Substitutions in a minibinder against a Knr4/Smi1-like protein

The target was a Knr4/Smi1-like domain-containing protein from Burkholderiaceae.

Target sequence: MTDFTTLLGAGFHRNAPSTPAAIASLETSLCASLPPNYKDLLLWSDGGEGEVGDLYLALWTVEQIVELNALYSITKRVGHGFVGIGTDGGDYCFALDLRGGERFVVVPLGALTEDEIKPLARDLVDGLTSIRDGGITGDDL

Starting binder sequence: MSPRAQYYLRMARYYLKRALFLIGEIREAKERGEDTEEEEEVARRFIRLSELSLEKVEELLAAQ

The predicted pose of the binder on its target:
Amino acid sequence: MTDFTTLLGAGFHRNAPSTPAAIASLETSLCASLPPNYKDLLLWSDGGEGEVGDLYLALWTVEQIVELNALYSITKRVGHGFVGIGTDGGDYCFALDLRGGERFVVVPLGALTEDEIKPLARDLVDGLTSIRDGGITGDDL
Amino acid sequence: MSPRAQYYLRMARYYLKRALFLIGEIREAKERGEDTEEEEEVARRFIRLSELSLEKVEELLAAQ
């Protein structure tokens, strides 16, 4: 299991963990299986926010994922299997692209279109590691 | 103000701006005779999210 305390660091404000039942309900709502490393993160902390590396990282709770993906019409604008999971505390949405892998990506909330998606990492944990280590900064968003 | 409180304050402002943008689009759609009921509900939800974010700011400030 990934050590999320070390990965996210002291600047990240941890919430109470989610539950397997809540995560299963989220997967049903999304009609998609979430990557195991993201489910592990949710079981460690149901969302949360704080400074990680040089970014502010605001990860949505399970409830917020359902609501905010609907409110921003992410599935309608980009496609099924593209799941917003948080923001940089501003205008950029972090997402998981499940349409052929589990890539960790970013897209502007003001331009939720395929052409605006920037891949950041192969998966969430690689992405978070790169953010922690300064490999992904605001210049990459 | 703590970084956490600053985050929720930024989110309150962001959600409010999103609602105001939708209200502008709703006005234009009504001028075209379009049904805007769904968009109105989305705008109300962003207003509620803004309010909840401000409540969180108040909670965090009171804990300091």

Every structure and binding effect described here came from prediction, not from measurement.

1. Leu49Ala was predicted to weaken binding relative to the reference, meaning the best design so far, which here was the starting sequence. Leu49, in the binder's second helix, only grazed the target's Glu67, Leu68 and Leu71, yet with alanine there the binder could not be placed reliably. Such light contact explains little, though the leucine may have supported neighboring side chains or the binder's own fold. Leu49 was kept.

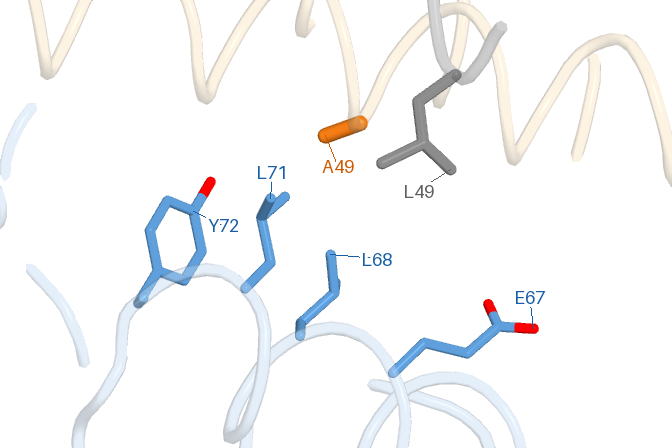
Leu49Ala, with the old side chain in gray, the new one in orange, and target residues Glu67, Leu68, Leu71 and Tyr72 in blue. The close-ups each come from a single predicted structure, whose polar contacts are dashed; a bond that most other predictions lack is treated as absent in the text.

2. In the Arg18Asp variant, the binder's modelled hold on the target was stronger. Arg18, in the first helix, had put a positive charge close to the target's Arg77. Aspartate instead hydrogen-bonded to the target's Tyr72 and packed against it. The substitution plausibly both relieved a repulsion and supplied a good acceptor for the tyrosine hydroxyl, although this trial could not separate the two effects. The variant became the reference.

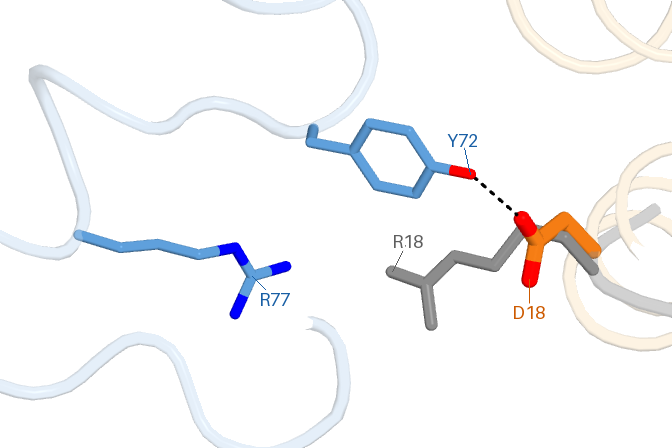
Arg18Asp beside the target's Tyr72 and Arg77.

3. With Ile26Val, recognition of the target was expected to continue essentially unaltered. Neither side chain at this first-helix position made lasting contact with the target. Valine is one carbon smaller but still branched and hydrophobic, so it probably filled much the same role within the binder. The reference retained Ile26.

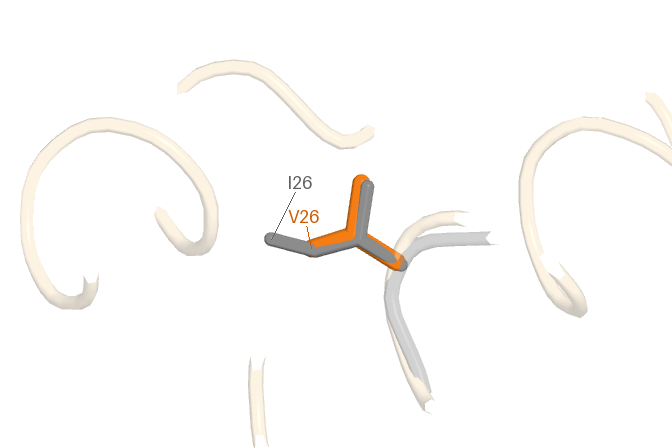
Ile26Val, with no target residue near enough to draw.

4. My read on the prediction for Arg45Tyr was a large loss in affinity. Arg45, in the second helix, formed a salt bridge with the target's Glu67 and lay against both that residue and Leu71. With tyrosine, no dependable binding arrangement emerged. An aromatic ring offers packing surface, but it has neither the charge nor the flexibility that seemed to suit this half-acidic, half-greasy patch. The substitution was dropped.

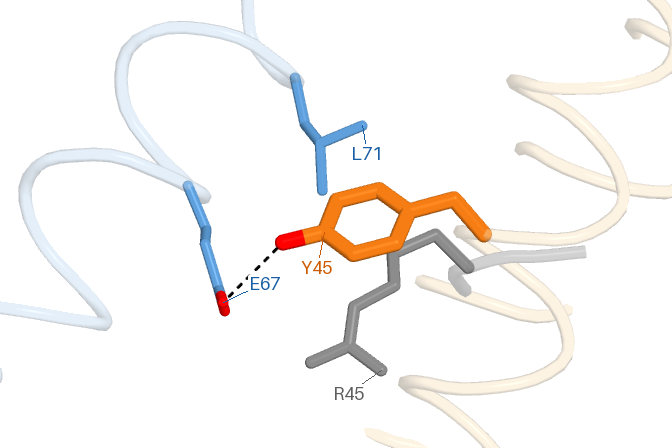
Arg45Tyr with the target's Glu67 and Leu71.

5. The Val42Leu variant was computed to associate with the target far less readily than the reference. Val42 rested on the target's Leu71 from the second helix, while the leucine variant's position on the target was uncertain. Since both residues are hydrophobic, I suspect shape: leucine reaches farther and branches later, and may have crowded a spot that fitted valine. Val42 stayed.

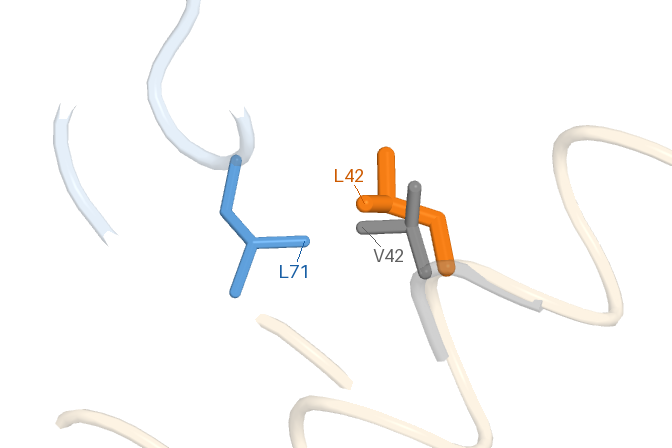
Val42Leu next to the target's Leu71.

6. With Arg45Ala engineered in, the binder was predicted to be a much looser partner. Alanine removed the side chain that had paired with the target's Glu67 and covered part of its Leu71, and no convincing complex was obtained. As a bulky and a small neutral replacement had now both fared badly, arginine's combination of charge and reach was the likely requirement. The reference was unchanged.

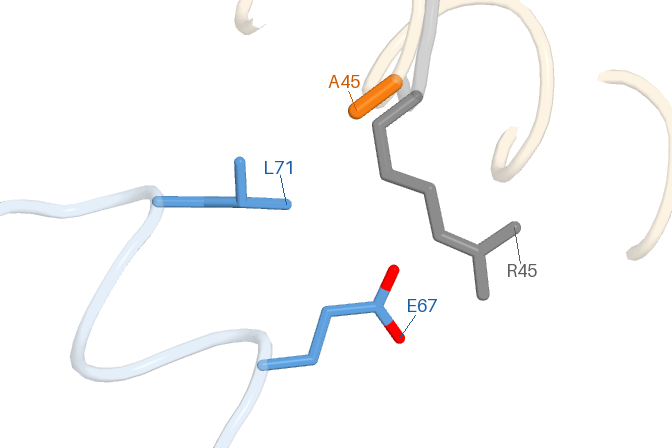
Arg45Ala with the target's Glu67 and Leu71.

7. What Phe46Leu did to predicted binding was weaken it sharply. Phe46, in the second helix, sat against the target's Leu71 and Tyr72, and the variant could not be positioned with any certainty. Leucine preserved the hydrophobic character, which suggests that the broad, flat ring mattered for spanning those adjacent target side chains. Phe46 was retained.

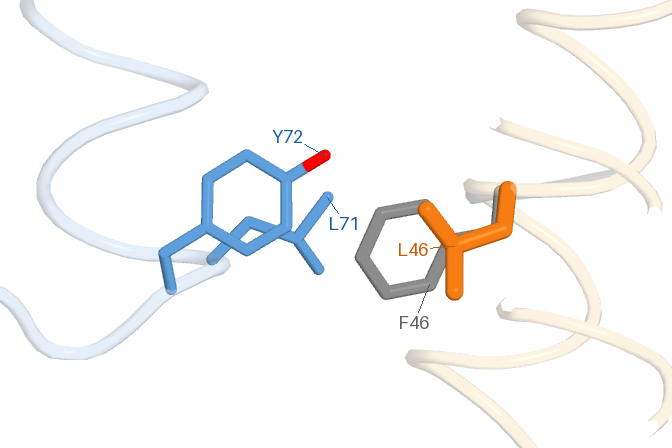
Phe46Leu beside the target's Leu71 and Tyr72.

8. In the Tyr7Leu variant, the binder's computed hold was far weaker. From the first helix, Tyr7 lay across the target's strand residues Glu49, Tyr56 and Ala58 and reached Gly89 in a loop. The leucine version had no well-defined binding mode. Small residues such as alanine and glycine leave room for a ring to lie close, and leucine probably covered that surface poorly. It was not carried forward.

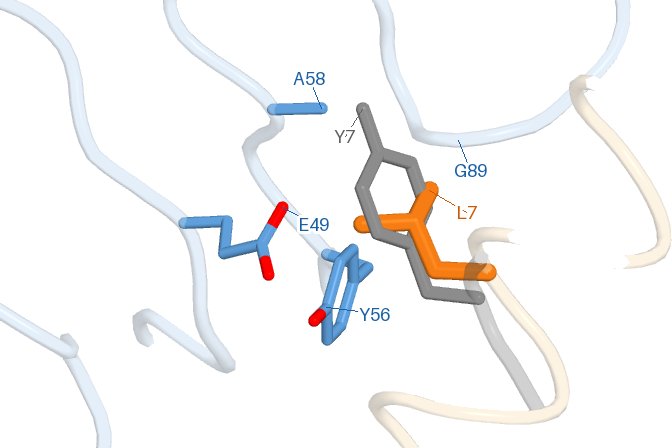
Tyr7Leu among the target's Glu49, Tyr56, Ala58 and Gly89.

9. Once Arg4Lys was made, recognition of the target was expected to deteriorate. Arg4, near the start of the first helix, leaned on the target's His13 and formed a salt bridge with its Glu49. Lysine kept the charge but gave no trustworthy placement. Arginine's flat guanidinium group can stack on a ring and grip a carboxylate in ways that lysine's amine cannot, which may account for the difference. Arg4 remained.

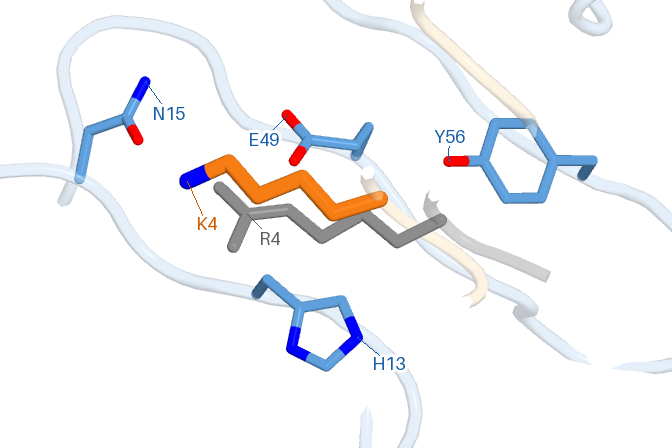
Arg4Lys with the target's His13, Asn15, Glu49 and Tyr56.

10. For Lys17Met, the prediction read as a gain in affinity. Neither lysine nor methionine at this first-helix position touched the target consistently, so the contacts did not explain the result. Methionine might have steadied the helix or eased the crowding of positive charges along it, but that is conjecture. The variant became the reference, now carrying Arg18Asp/Lys17Met.

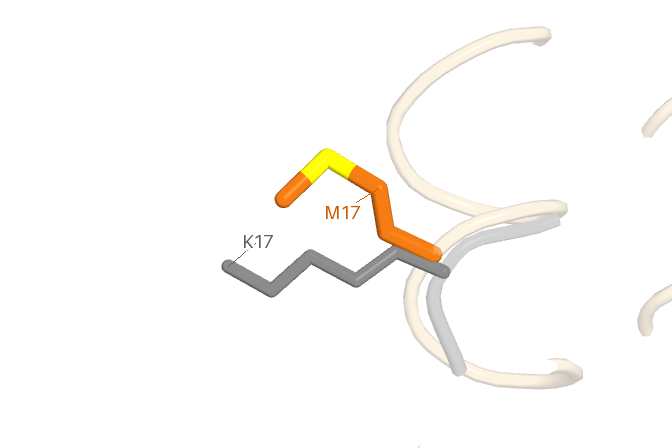
Lys17Met, with no target residue within drawing range.

11. The Arg10Leu variant was modelled as associating far less readily than the reference. Arg10 reached from the first helix to hydrogen-bond with the backbone of the target's Gly89, whereas the leucine variant found no reliable seat. An exposed loop backbone offers polar groups that a hydrocarbon side chain cannot satisfy, so the missing bond probably contributed. Arg10 was kept.

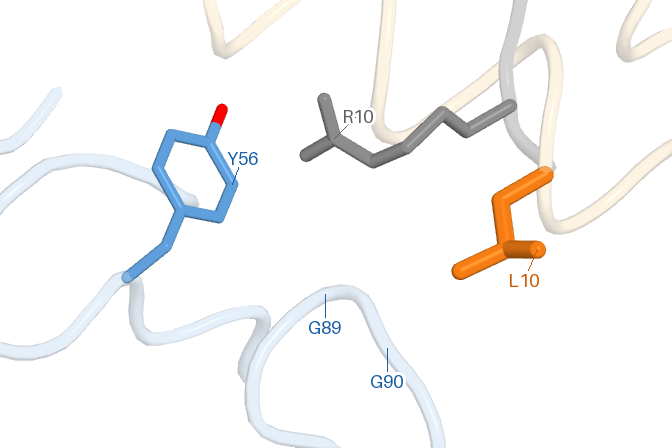
Arg10Leu near the target's Tyr56, Gly89 and Gly90.

12. Engineering in Arg4Asp gave the target a far looser predicted partner. Arg4's packing against the target's His13 and Glu49, and its salt bridge to the latter, gave way to a complex too uncertain to interpret. Aspartate is short and would bring a negative charge toward Glu49. That could explain why it cost more than lysine, which at least preserved the attraction. The substitution was set aside.

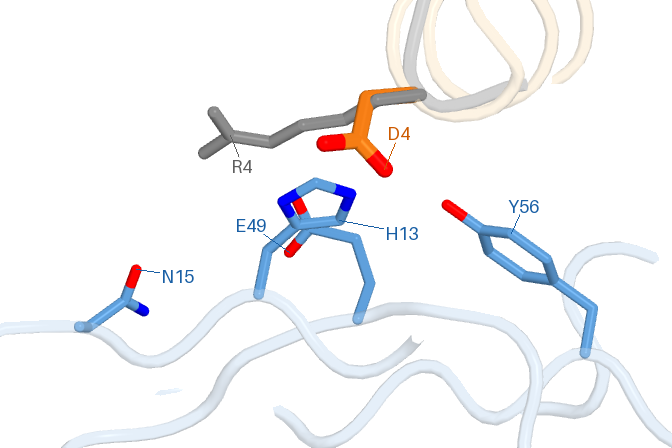
Arg4Asp, with the variant superimposed on the earlier design's pose, beside the target's His13, Asn15, Glu49 and Tyr56.

13. The computed effect of Tyr15Val was to weaken binding greatly. Tyr15, in the first helix, only brushed the target's Leu68 and Tyr72, but the valine variant lacked a credible bound arrangement. Those faint contacts did not account for so large a loss. The ring may have braced the binder's helices, and valine's lower helix propensity could also have hurt. Tyr15 stayed.

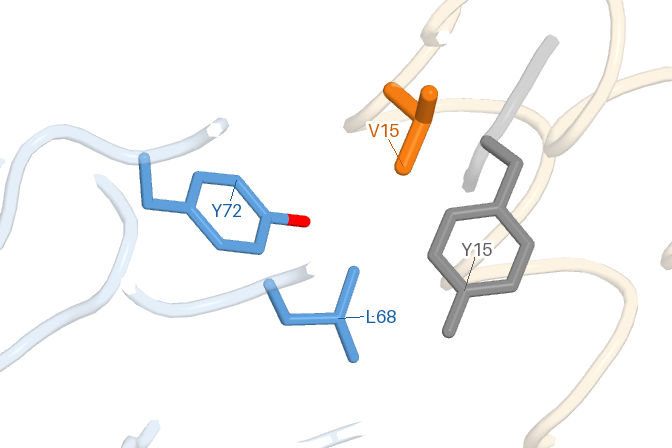
Tyr15Val with the target's Leu68 and Tyr72.

14. In the Asp18Ala variant, the binder's predicted grip was much weaker. Alanine could not supply Asp18's hydrogen bond to the target's Tyr72, and the binder's placement became unclear. This shed light on trial 2: alanine also avoids repelling the target's Arg77, so aspartate apparently contributed something of its own, most likely the hydrogen bond or its negative charge. Asp18 was retained.

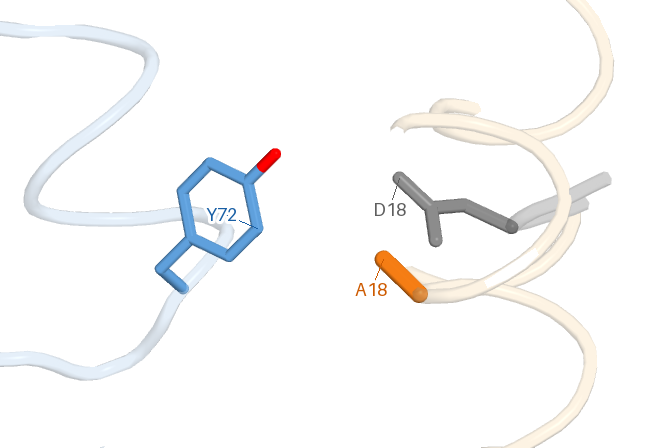
Asp18Ala next to the target's Tyr72.

15. With Arg10Val, recognition of the target was expected to worsen. The hydrogen bond to the backbone of the target's Gly89 was replaced by a glancing contact with that residue. Elsewhere, the binder's Tyr14 picked up a hydrogen bond to the target's Asp91, which may have made this loss milder than the one with leucine. Still, neither hydrophobic residue stood in for arginine's long polar side chain, and the reference held.

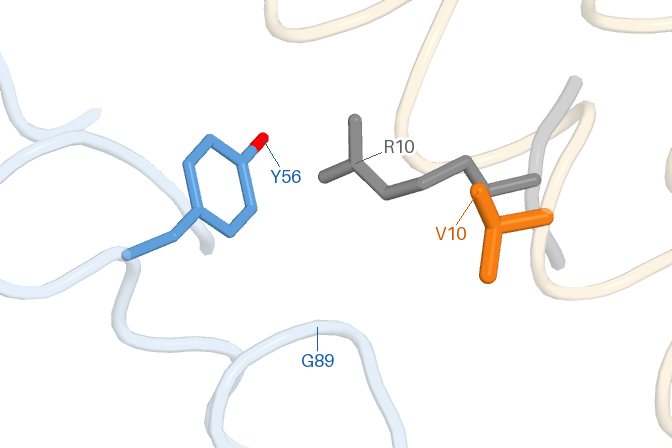
Arg10Val near the target's Tyr56 and Gly89.

16. My read on Tyr14Arg was a large gain in predicted affinity. Tyr14, in the first helix, had rested on the target's Gly90. Arginine instead formed a salt bridge with the target's Asp91 and packed against its Leu109, a setting suited to a charged tip on a long aliphatic stem. Salt bridges also appeared from binder Arg13 to target Asp91 and from binder Glu25 to target Arg77, while binder Tyr8 stopped packing against target Glu49. The benefit therefore seemed to extend beyond the substituted position. This variant became the reference.

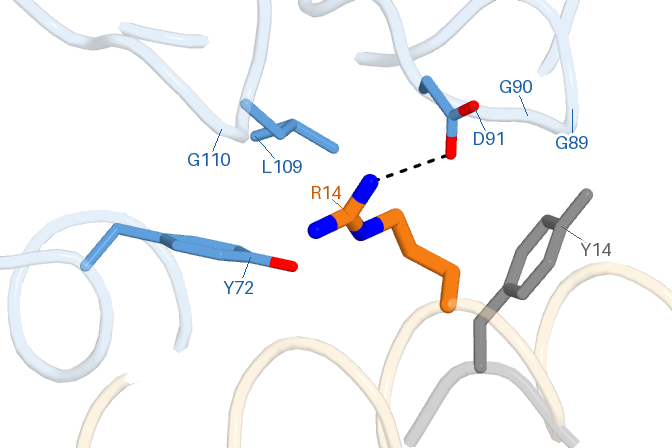
Tyr14Arg among the target's Tyr72, Gly89, Gly90, Asp91, Leu109 and Gly110.

17. The Arg14Gln variant was computed to associate much less readily than the new reference. Glutamine scarcely reached the target's Asp91, losing both that salt bridge and the contact with Leu109. The bridges made by the binder's Arg13 and Glu25 went too, as did the packing of binder Met11 against target Gly89. Binder Tyr8 and Tyr15 settled against target Glu49 and Leu68, respectively, without making up the difference. Polarity alone was apparently not enough, and Arg14 stayed.

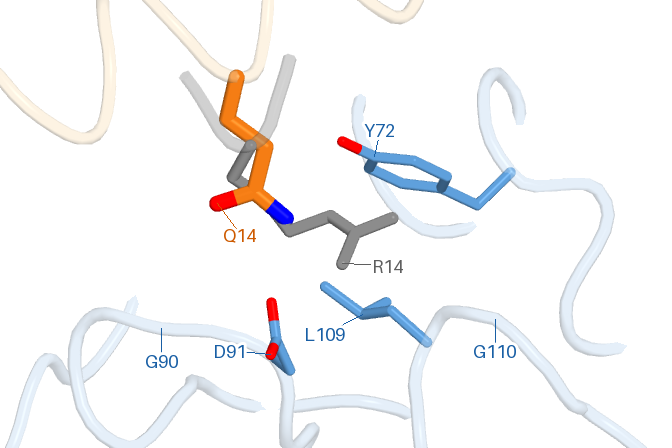
Arg14Gln with the target's Tyr72, Gly90, Asp91, Leu109 and Gly110.

18. With Tyr7Phe built in, the binder was predicted to be about as tight a partner as before. Phenylalanine kept tyrosine's contacts with the target's Glu49, Tyr56, Ala58 and Gly89. Binder Tyr8 gained packing against target Glu49, and binder Met11 against target Thr87, with no clear benefit. Taken with the leucine result in trial 8, this suggested that the ring did the work and the hydroxyl was dispensable. The reference kept Tyr7.

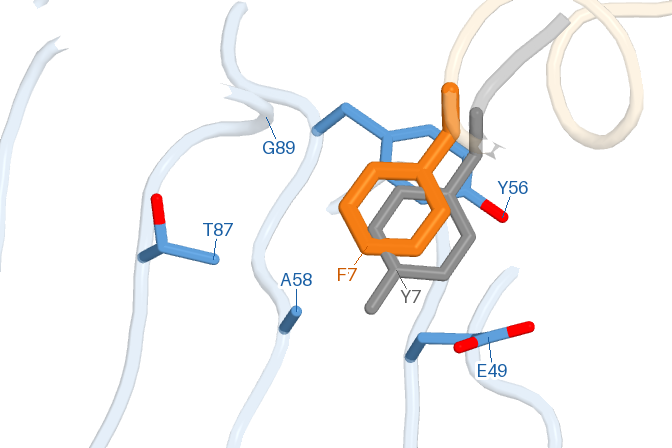
Tyr7Phe among the target's Glu49, Tyr56, Ala58, Thr87 and Gly89.

19. What Gln64Glu did to modelled binding was leave it roughly as it was. This loop residue at the binder's C-terminus had no persistent contact with the target as either glutamine or glutamate, so the added charge presumably had little to act on. It was not adopted.

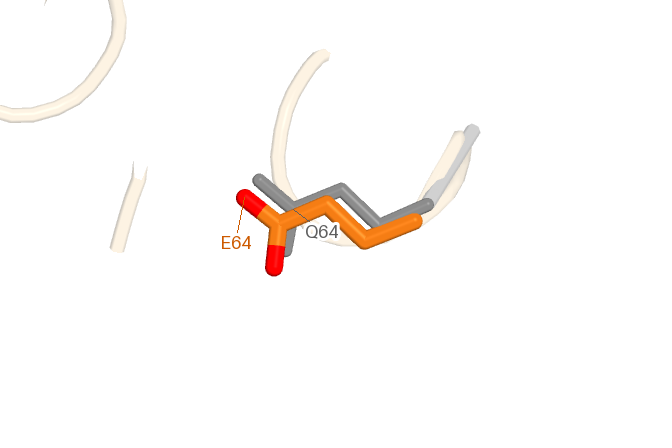
Gln64Glu, with no target residue close enough to show.

The best design overall was Tyr14Arg/Lys17Met/Arg18Asp, which was predicted to bind far better than the starting design and had a confidently modelled interface.

Final binder sequence: MSPRAQYYLRMARRYLMDALFLIGEIREAKERGEDTEEEEEVARRFIRLSELSLEKVEELLAAQ

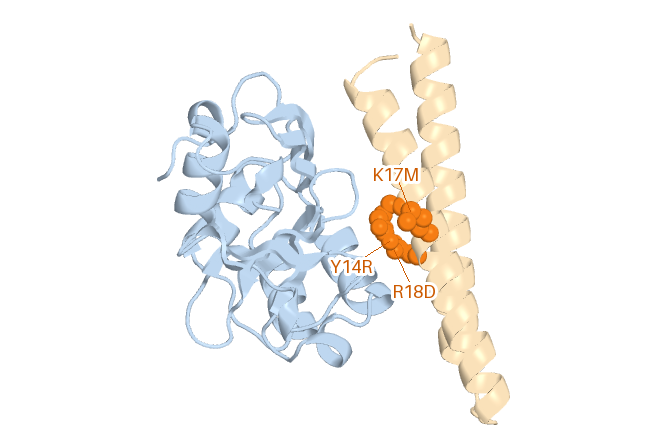
The whole final complex, with the target in pale blue, the binder in pale orange, and the Tyr14Arg/Lys17Met/Arg18Asp side chains as orange spheres.

On the binder's first helix, the predictions favored arginine at position 4 for the target's Glu49, at position 10 for its Gly89 backbone, and at position 14 for its Asp91 and Leu109. With Arg14 in place, the binder's Arg13 and Glu25 also paired with the target's Asp91 and Arg77, though neither was tested by substitution. Position 7 called for an aromatic ring, either tyrosine or phenylalanine, over the target surface around Tyr56 and Ala58. Position 18 did best with aspartate facing the target's Tyr72. Methionine was favored at 17 for reasons the contacts did not reveal.

On the second helix, the predictions favored a close fit around the target's Leu71: compact valine at 42, arginine at 45 to pair with the target's Glu67, and phenylalanine at 46 to extend onto its Tyr72.

The changes they disfavored were putting like charges near the target's Glu49 or Arg77, replacing the interface arginines (even with lysine at position 4), and using leucine as a generic hydrophobe at 7, 42 or 46. They also argued against trimming the binder's Tyr15 or Leu49, however lightly those side chains touched the target.